Reading a nanobody's mutations against tRNA-uridine aminocarboxypropyltransferase

The target is tRNA-uridine aminocarboxypropyltransferase from Cellvibrionaceae, possibly a single domain of it. The binder is a nanobody, and both chains are numbered sequentially as shown, not by an antibody scheme.

Target sequence: MTRPKCLKCNTPIARCFCDLVVATETDVEIIIWQHPSETGHAKGTVPLLTRCLTNSQLIIAEALNQADFEQRFGSTGRQLHLLFPEDDKKGANPLPLPSGKQLSLLVLDGTWRKARKLLYLNPWLTQLPRYPLINPPPSRYSIRKAEKPGQLSTLEATCAAIAQAEISTKNSQPILDAFESYLNRLSAPRTESSSDR

Starting binder sequence: QVQLQESGGGLVQPGGSLTLSCAASGYTDGFLYTGWFRQAPGKENEGVAAIDTDDGDTTYADSVKGRFTISRDNAKDTVYLRMNSLKPEDTAIYYCASLGEDPGGRRFNMYWGQGTQVTVSS

Backbone model:
């Protein structure tokens, strides 16, 4: 039995999120880098994120050298940072970080294992200034197993970074609300989708 | 503290073979990937081959698939690159590189060896 796909989001209809999308923009330049093996993954969060965050940009590539990356994204005059977990050797005192329109934020998508493969294949990424999350909320993504305790989905990490960089949840909270509605839909009692298990 | 030491480079004729080795010392428990990059004169550094230190999965650049084989000696913290059917365009400095996770599991670092020269010429 083939599962029909939504023409807008290219996900199975049973997992479609189009009616949950709340379009928003951020002052932060958001660039999401996804390994080709992650495209079309039924439980990935990037499709919902990019539909909600209308000024985000998506790279699908195994490798992209620094010069080619800068040719595509370097004309904005923003400070490029890699979204990266907080360094646990230092307390919660943040370094001065760019905010809002000063920030270009690169987000690596995928399982923890796939994100580290992107880092290895593109070592120039490890030399970028890091953008840590200060006191991020706990993950609510129960559908796709995390490889580490407390690991955020790409959508959750991106939203936390936007809120931090804007010092406001105005542009990120609608996306998180859409995400929670989506997770509730996927976990709902199985009156019509009992065969999905 | 982490050190990577390459060996096995040299001069070979086209069609020849070499095996590079990369011995790791220091804190290696956090290594996630180890492999090889190369830099030819006037070109940017490029990935050649890598091995996942957990499950042994391998990745190869398209230009070397079928000719190069990466392998790991689990007991010796040593990674090998067997290079067969060498071509002049394989001439480069070959660097061993490892992606490691610090003990807290929150940061990634790249560690690099000093490089070993491979020259393929008639």
């Amino acid at each position: 039995m083939t599962r029909p796909k939504c023409l807008k989001c290219n996900t199975p209809i049973a997992r479609c999120f189009c009616d949950l999308v709340v379009a928003t923009e951020t002052d932060v330049e958001i660039i999401i880098w996804q390994h080709p093996s992650e495209t079309g993954h039924a439980k990935g969060t990037v499709p919902l994120l990019t539909r909600c965050l209308t000024n985000s940009q998506l790279i699908i590539a195994e490798a992209l050298n620094q010069a080619d990356f800068e040719q595509r994204f370097g004309s904005t005059g923003r400070q490029l940072h890699l979204l990266f977990p907080e360094d646990d050797k230092k307390g919660a005192n943040p370094l001065p970080l760019p905010s809002g329109k000063q920030l270009s934020l690169l987000v690596l998508d995928g399982t923890w294992r796939k994100a580290r493969k992107l880092l290895y294949l593109n070592p120039w990424l490890t030399q970028l200034p890091r953008y840590p999350l200060i006191n991020p909320p706990p993950s609510r993504y129960s559908i796709r197993k995390a490889e580490k305790p407390g690991q955020l989905s790409t959508l959750e990490a991106t939203c936390a970074a936007i809120a931090q960089a804007e010092i406001s949840t105005k542009n990120s909270q609608p996306i998180l609300d859409a995400f929670e509605s989506y997770l509730n839909r996927l976990s709902a009692p199985r009156t019509e989708s009992s065969s999905d298990r | 503290q982490v050190q990577l030491q390459e060996s096995g480079g040299g001069l070979v004729q086209p069609g020849g073979s070499l095996t590079l080795s990369c011995a790791a010392s220091g804190y290696t428990d956090g290594f996630l990937y180890t492999g090889w990059f190369r830099q030819a004169p006037g070109k940017e550094n490029e990935g050649v081959a890598a091995i996942d230190t957990d499950d042994g999965d391998t990745t190869y650049a398209d230009s070397v698939k079928g000719r190069f084989t990466i392998s790991r000696d689990n007991a010796k913290d040593t990674v090998y690159l067997r290079m067969n059917s060498l071509k002049p365009e394989d001439t480069a400095i070959y660097y061993c590189a490892s992606l490691g996770e610090d003990p807290g599991g929150r940061r990634f670092n790249m560690y690099w060896g000093q490089g070993t020269q491979v020259t393929v010429s008639s």

Every structure and every outcome below is computed; none has been measured at the bench.

The first mutant carries Gly105Arg + Arg107Thr, both in CDR3 of the binder. Gly105 makes only marginal contact with the target's Lys148, while Arg107 packs on the target's Asp87 and forms a salt bridge with it. The pair is predicted to be neutral, so the starting design stays the running best. Neither new side chain finds a steady partner on the target. Losing the salt bridge costs little here, perhaps because an exposed charge pair often contributes modestly.

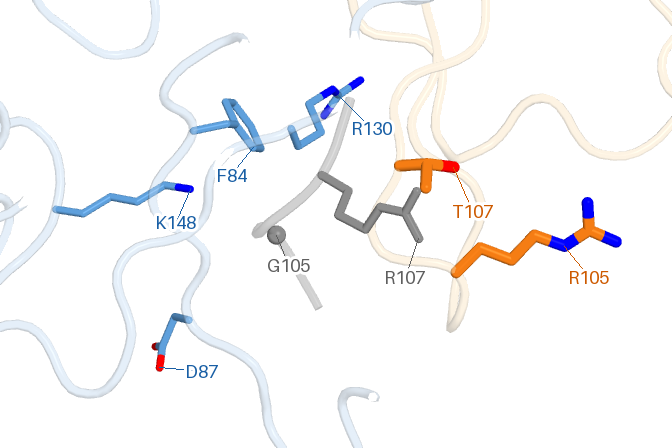
Arg107Thr and Gly105Arg near target residues Phe84, Asp87, Arg130 and Lys148, with the old side chains gray, the new ones orange and the target blue. In every panel, a dashed line is a polar contact in that particular model; a bond that most other predictions lack is treated as absent in the text.

The next mutant combines Leu32Ile + Tyr33Arg in CDR1, Thr59Pro in CDR2 and Glu101Asp in CDR3. Leu32 packs on target Trp112 and Arg116; Tyr33 on Arg116, Lys117 and Tyr120; Thr59 hydrogen-bonds to Lys117 and packs on it and Leu121; Glu101 packs on Trp112. By the score the mutant is level with the running best, which is kept. The modelled pose shifts. Ile32 keeps its contacts, Arg33 sits near the like-charged Arg116, Pro59 loses its partners, and Asp101 gains a salt bridge with Arg130. New salt bridges from the binder's Asp55 to Arg113 and Arg116 may offset the losses.

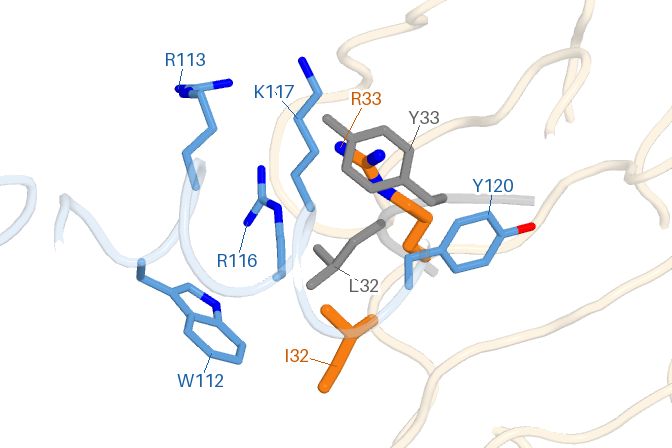
Tyr33Arg and Leu32Ile beside target residues Trp112, Arg113, Arg116, Lys117 and Tyr120.

Four CDR3 mutations come together next: Glu101Asp + Gly105Arg + Arg107Thr + Phe108Ile. Residues 101, 105 and 107 start with the contacts already described, and Phe108 packs on target Phe84, Trp112, Arg116 and Leu119. This mutant is superior by the score and becomes the running best, with all four mutations carried forward. Thr107 now hydrogen-bonds to Arg130, and Ile108 packs on Phe84 alone. Outside CDR3, the binder's Glu44 gains a hydrogen bond to Asn65. Since the 105 and 107 changes were neutral as a pair, the gain seems to need Glu101Asp, Phe108Ile or the combination; the contacts don't settle which.

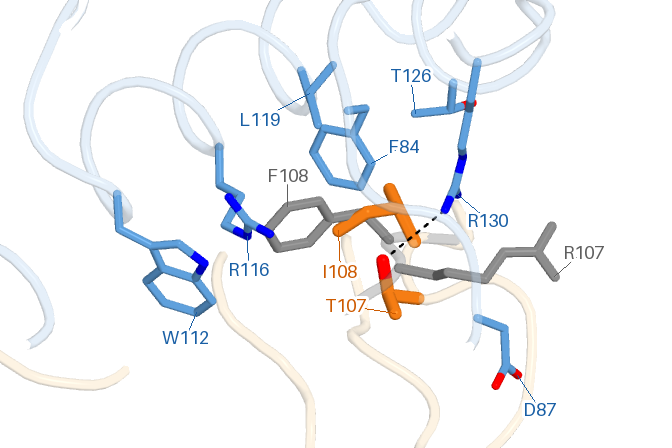
Phe108Ile and Arg107Thr among target residues Phe84, Asp87, Trp112, Arg116, Leu119, Thr126 and Arg130.

Tyr33Asp + Asp101Glu follows, the second mutation restoring the original Glu101. In the running best, the Tyr33 side chain hydrogen-bonds to the backbone of target Arg113 and packs on Arg116, Lys117 and Tyr120, while Asp101 only grazes Trp112. The mutant is predicted to be strongly deleterious and is set aside. The model gives no dependable placement, so new contacts can't be read. A likely factor is the loss of the large aromatic ring, which Asp's attraction to nearby positive charges may not replace.

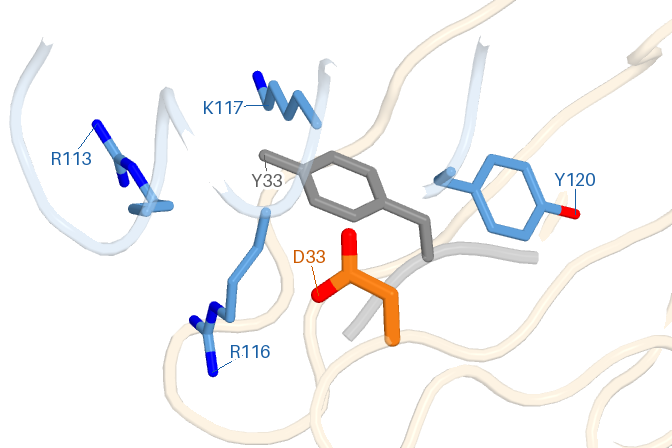
Tyr33Asp near target residues Arg113, Arg116, Lys117 and Tyr120.

Tyr33His then tests the same CDR1 position alone, starting from the same tyrosine contacts. The modelled interaction becomes much weaker, and the running best stands. His33 still packs on target Lys117 and Tyr120, without the packing on Arg116 or the hydrogen bond to the backbone of Arg113. Histidine is aromatic too, so the smaller ring's shorter reach is a plausible cause.

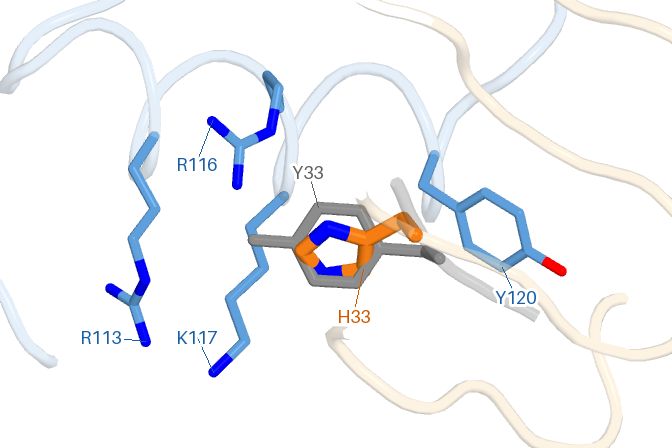
Tyr33His near target residues Arg113, Arg116, Lys117 and Tyr120.

Another mutant joins Gly35Leu in CDR1, Asp52Asn + Asp54Lys in CDR2 and Met110Gly in CDR3. Gly35 makes a backbone hydrogen bond to target Tyr120, Asp52 a salt bridge with Arg113, Asp54 a marginal contact with Arg113, and Met110 packs on Tyr120 and Pro123. The score falls far below the running best, which remains. With no reliable pose, the blame can't be divided. Removing two negative charges facing an arginine, and adding a positive one, probably hurts.

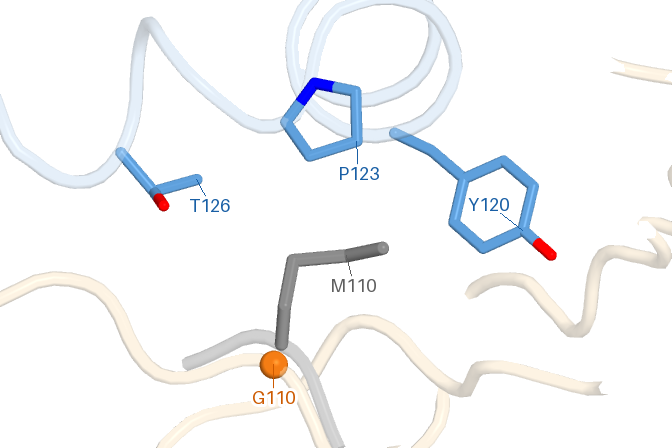
Met110Gly, laid onto the earlier design's pose, near target residues Tyr120, Pro123 and Thr126.

Asn109Arg changes a CDR3 residue that has no steady contact with the target. It is predicted to be neutral, and the running best is unchanged. Arg109 finds no steady partner either, which fits the flat result, though the binder's Asp52 picks up a salt bridge with target Arg116.

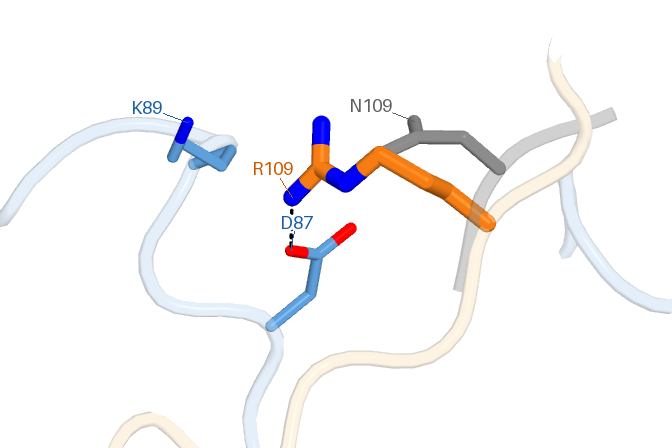
Asn109Arg near target residues Asp87 and Lys89.

Asp52Asn + Asp57Asn removes two negative charges from CDR2. Asp52 holds its salt bridge with target Arg113, and Asp57 lies at the margin of Lys117. The pair is highly deleterious by prediction and isn't kept. Asn52 only grazes Arg113, Asn57 touches nothing steadily, and Tyr33 loses its packing on Arg116. Asparagine is close to aspartate in size, so the missing charge is the likelier problem, although the two positions aren't separated.

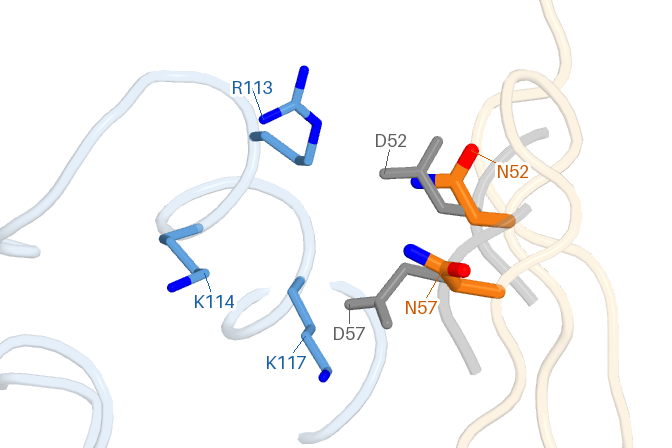
Asp52Asn and Asp57Asn near target residues Arg113, Lys114 and Lys117.

Leu99Asn sits in CDR3, where Leu99 packs on target Arg116 and Tyr120. By the score it neither gains nor loses appreciably, so Leu99 stays in the running best. Asn99 keeps the Tyr120 packing, and its side chain hydrogen-bonds to the backbone of Arg116. That polar contact may compensate for the lost hydrophobic one.

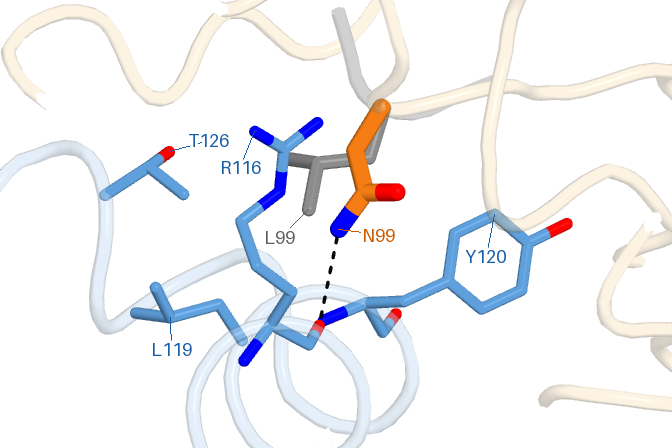
Leu99Asn near target residues Arg116, Leu119, Tyr120 and Thr126.

The following mutant has Asp54His + Thr59Arg in CDR2 and Ser98Thr + Arg105Gln in CDR3. Thr59 hydrogen-bonds to target Lys117; Asp54, Ser98 and Arg105 have marginal contacts with Arg113, Tyr120 and Asp87 respectively. The modelled interaction is far weaker, and the running best is retained. No trustworthy pose emerges. Arg59 would bring positive charge towards Lys117, a possible source of repulsion, but four mutations are entangled here.

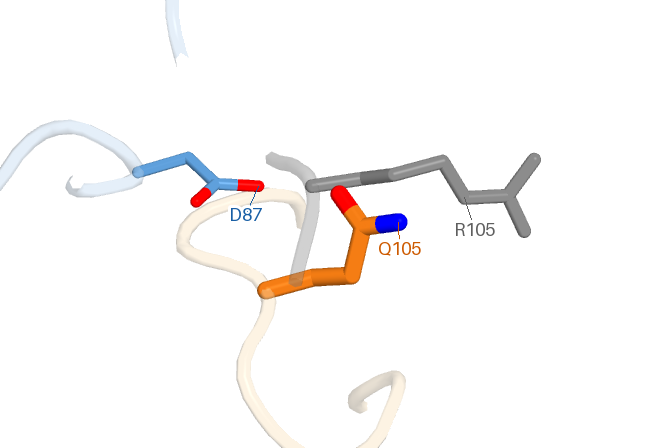
Arg105Gln, laid onto the earlier design's pose, near target residue Asp87.

Leu32Met in CDR1, Asp52Ile + Asp54Phe in CDR2 and Ala97Gln in CDR3 come as a set. Leu32 packs on target Trp112, Arg113 and Arg116 and makes a backbone hydrogen bond to Arg113. Asp52 has its Arg113 salt bridge, Asp54 grazes the same residue, and Ala97 makes a backbone hydrogen bond to Tyr120. The set is severely deleterious by prediction and goes no further. The pose is again unreliable. Replacing two acids with hydrophobic side chains opposite an arginine is one reasonable suspect.

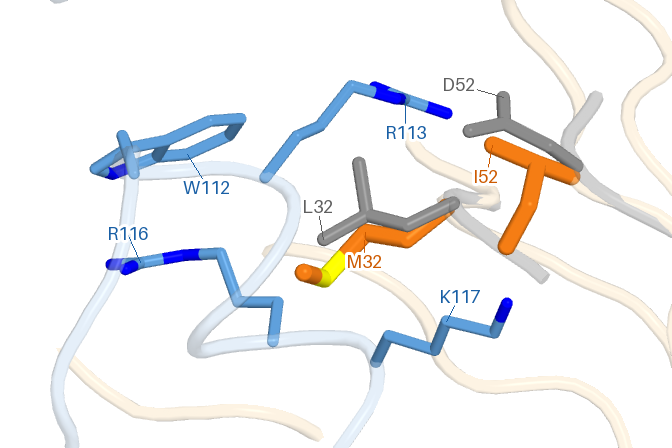
Leu32Met and Asp52Ile, laid onto the earlier design's pose, near target residues Trp112, Arg113, Arg116 and Lys117.

Asp57Gly in CDR2 + Thr107Pro in CDR3 is next. Asp57 has a marginal contact with target Lys117, and Thr107 a hydrogen bond to Arg130. The score is essentially unchanged, and the running best stays put. Gly57 touches nothing steadily and Pro107 packs on Asp87. Additional salt bridges, from Asp52 to Arg116 and from Asp55 to Arg113, may cover the lost hydrogen bond.

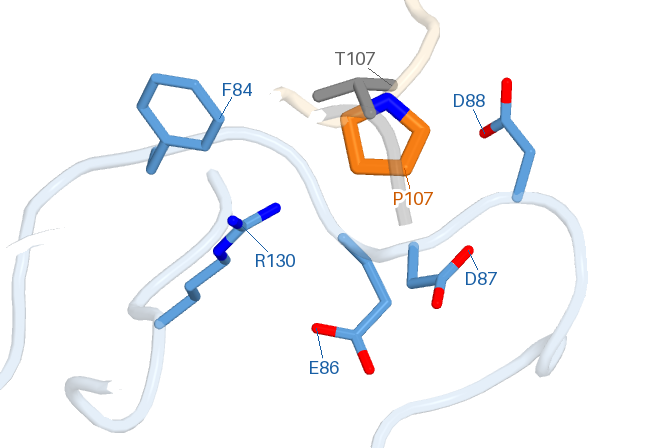
Thr107Pro near target residues Phe84, Glu86, Asp87, Asp88 and Arg130.

Asp54Glu + Thr58Leu changes two CDR2 residues. Asp54 only skims target Arg113, and Thr58 has no steady contact. This mutant scores better and becomes the running best, carrying both mutations forward. Glu54 now packs on Arg116 and forms a salt bridge with it; Leu58 still has no steady partner. Asp52 swaps its salt bridge from Arg113 to Arg116, and Asp55 gains one with Arg113. Glutamate's extra length may help it reach the arginine, though Leu58's share is unresolved.

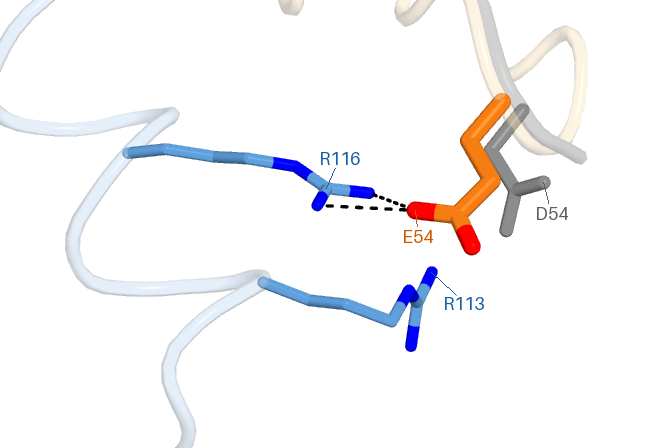
Asp54Glu near target residues Arg113 and Arg116.

Gly100Val alters a single CDR3 residue without steady target contact. It is predicted to be beneficial and becomes the running best. Val100 makes no target contact itself. Elsewhere, Asn109 gains a hydrogen bond to target Thr126, while Leu99 loses packing on Tyr120 and Arg106 a salt bridge with Asp88. The contacts don't clearly explain the gain; valine is less flexible than glycine, so a steadier loop is one possibility.

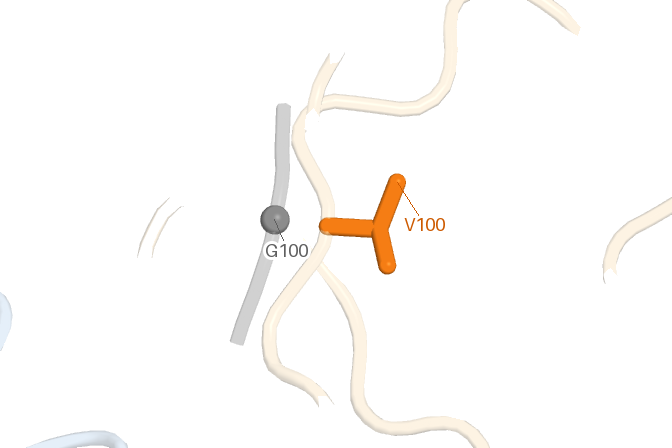
Gly100Val in CDR3, with no target residue close enough to be drawn.

Thr107Ile + Ile108Phe revisits CDR3, the second mutation restoring the original Phe108. Thr107 packs on target Asp88 and hydrogen-bonds to Arg130; Ile108 packs on Phe84 and Trp112 and makes a backbone hydrogen bond to Arg130. The mutant is inferior by the score, leaving the running best in place. Ile107 packs on Asp87, and Phe108 on Phe84, Trp112 and Leu119. Both hydrogen bonds to Arg130 disappear, as do those from Asn109 to Thr126 and Gln127, which may outweigh the broader packing.

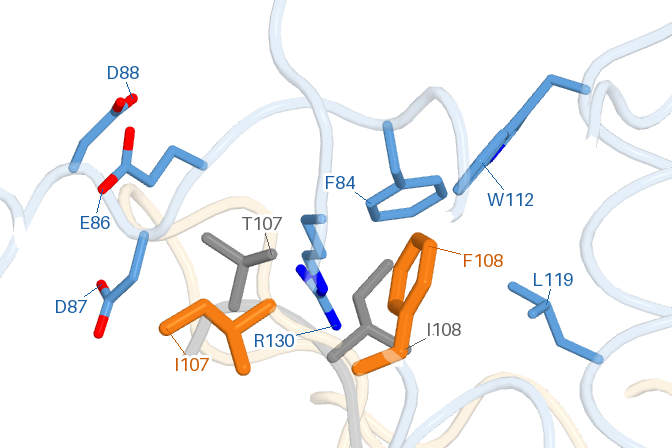
Ile108Phe and Thr107Ile among target residues Phe84, Glu86, Asp87, Asp88, Trp112, Leu119 and Arg130.

Ala97Ser + Thr107Val also lies in CDR3. Ala97 packs on target Tyr120 and makes a backbone hydrogen bond to it, and Thr107 has the contacts just given. The modelled interaction gets weaker, and neither mutation is adopted. Ser97 keeps the backbone hydrogen bond and adds another to Tyr120, while Val107 merely grazes Asp88. Valine has no hydroxyl with which to hydrogen-bond Arg130, a plausible part of the loss; Asp57 also loses a salt bridge with Arg113.

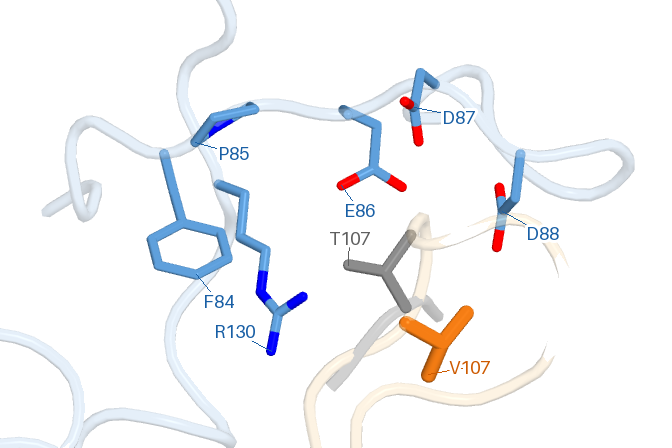
Thr107Val near target residues Phe84, Pro85, Glu86, Asp87, Asp88 and Arg130.

Leu32Thr in CDR1 + Asp101Val in CDR3 starts from a Leu32 packed on target Trp112 and an Asp101 without steady contact. The pair is predicted to be deleterious, and the running best holds. Thr32 packs on Arg116 instead, Val101 packs on Phe84 and Trp112, and Asn109 loses its hydrogen bonds to Thr126 and Gln127. Threonine's smaller, more polar side chain may suit Trp112 less well, but the pair isn't separated.

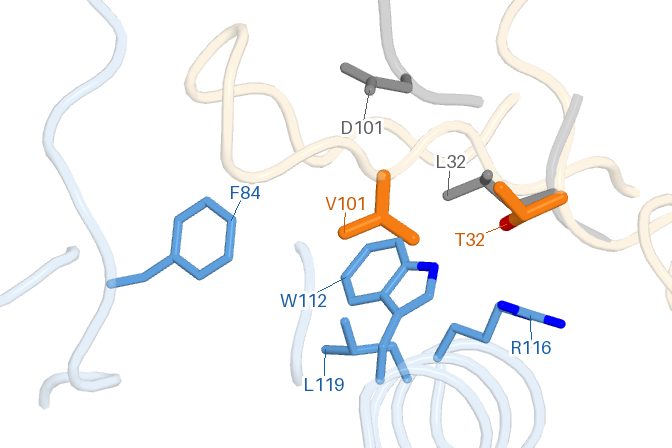
Asp101Val and Leu32Thr near target residues Phe84, Trp112, Arg116 and Leu119, with the old binder laid onto the new pose.

Leu32Ile + Leu99His touches CDR1 and CDR3. Leu32 packs on target Trp112, and Leu99 on Arg116 and Leu119. The mutant falls far below the running best and is dropped. Its pose can't be trusted. Histidine is more polar than leucine and may fit this contact poorly; Ile32 was tolerated earlier, though in different company.

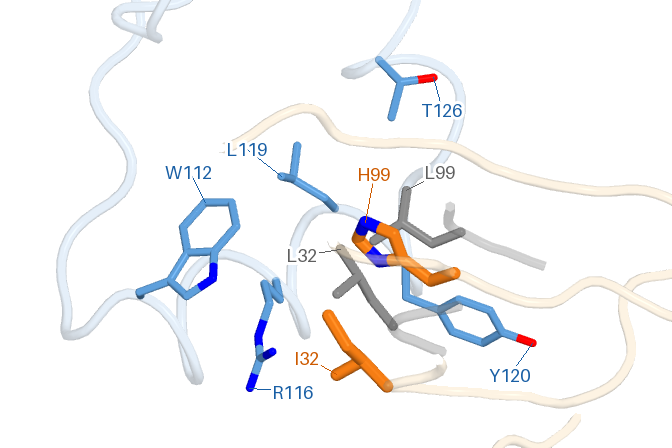
Leu99His and Leu32Ile near target residues Trp112, Arg116, Leu119, Tyr120 and Thr126.

The overall best is therefore the Gly100Val mutant, which also carries Asp54Glu, Thr58Leu, Glu101Asp, Gly105Arg, Arg107Thr and Phe108Ile. It is predicted to be far better than the starting design, with a confident modelled interface.

Final binder sequence: QVQLQESGGGLVQPGGSLTLSCAASGYTDGFLYTGWFRQAPGKENEGVAAIDTEDGDLTYADSVKGRFTISRDNAKDTVYLRMNSLKPEDTAIYYCASLVDDPGRRTINMYWGQGTQVTVSS

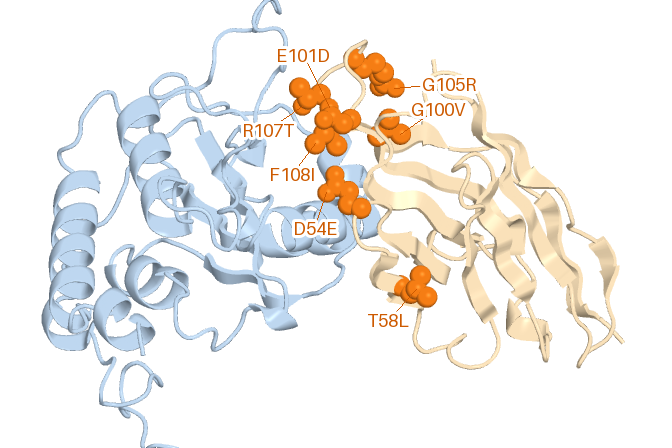
The whole final complex, with the target pale blue, the binder pale orange and the side chains that differ from the start shown as orange spheres.

What the predictions favor is a binder that meets the target's positive helix face, Arg113, Arg116 and Lys117, with acids in CDR2. Positions 52, 54 and 55 carry the salt bridges there, with glutamate at 54 in the best design. Neutral or hydrophobic replacements at 52 appear only in mutants that do much worse, always in company. Position 57 is more forgiving, since glycine there was tolerated alongside another change.

Position 33 wants tyrosine: histidine alone is costly, and arginine held level only in a shifted pose with other mutations. Position 32 suits a hydrophobic side chain against Trp112, though its replacements were never tested alone. Position 99 accepts leucine or asparagine, with histidine doubtful. Gly35 and Ala97 offer backbone hydrogen bonds to Tyr120, and Met110 packs on Tyr120, Pro123 and Thr126; these are sensible to keep, although their own contributions were not isolated.

At 107, threonine can hydrogen-bond to Arg130. Isoleucine and valine came with losses, yet proline was tolerated in an earlier background, so the preference is moderate. Isoleucine at 108 and valine at 100 belong to the best design, and only the valine's benefit was isolated. The main things to avoid are stripping acids from CDR2, placing positive charge towards the arginines and lysine, and shrinking Tyr33.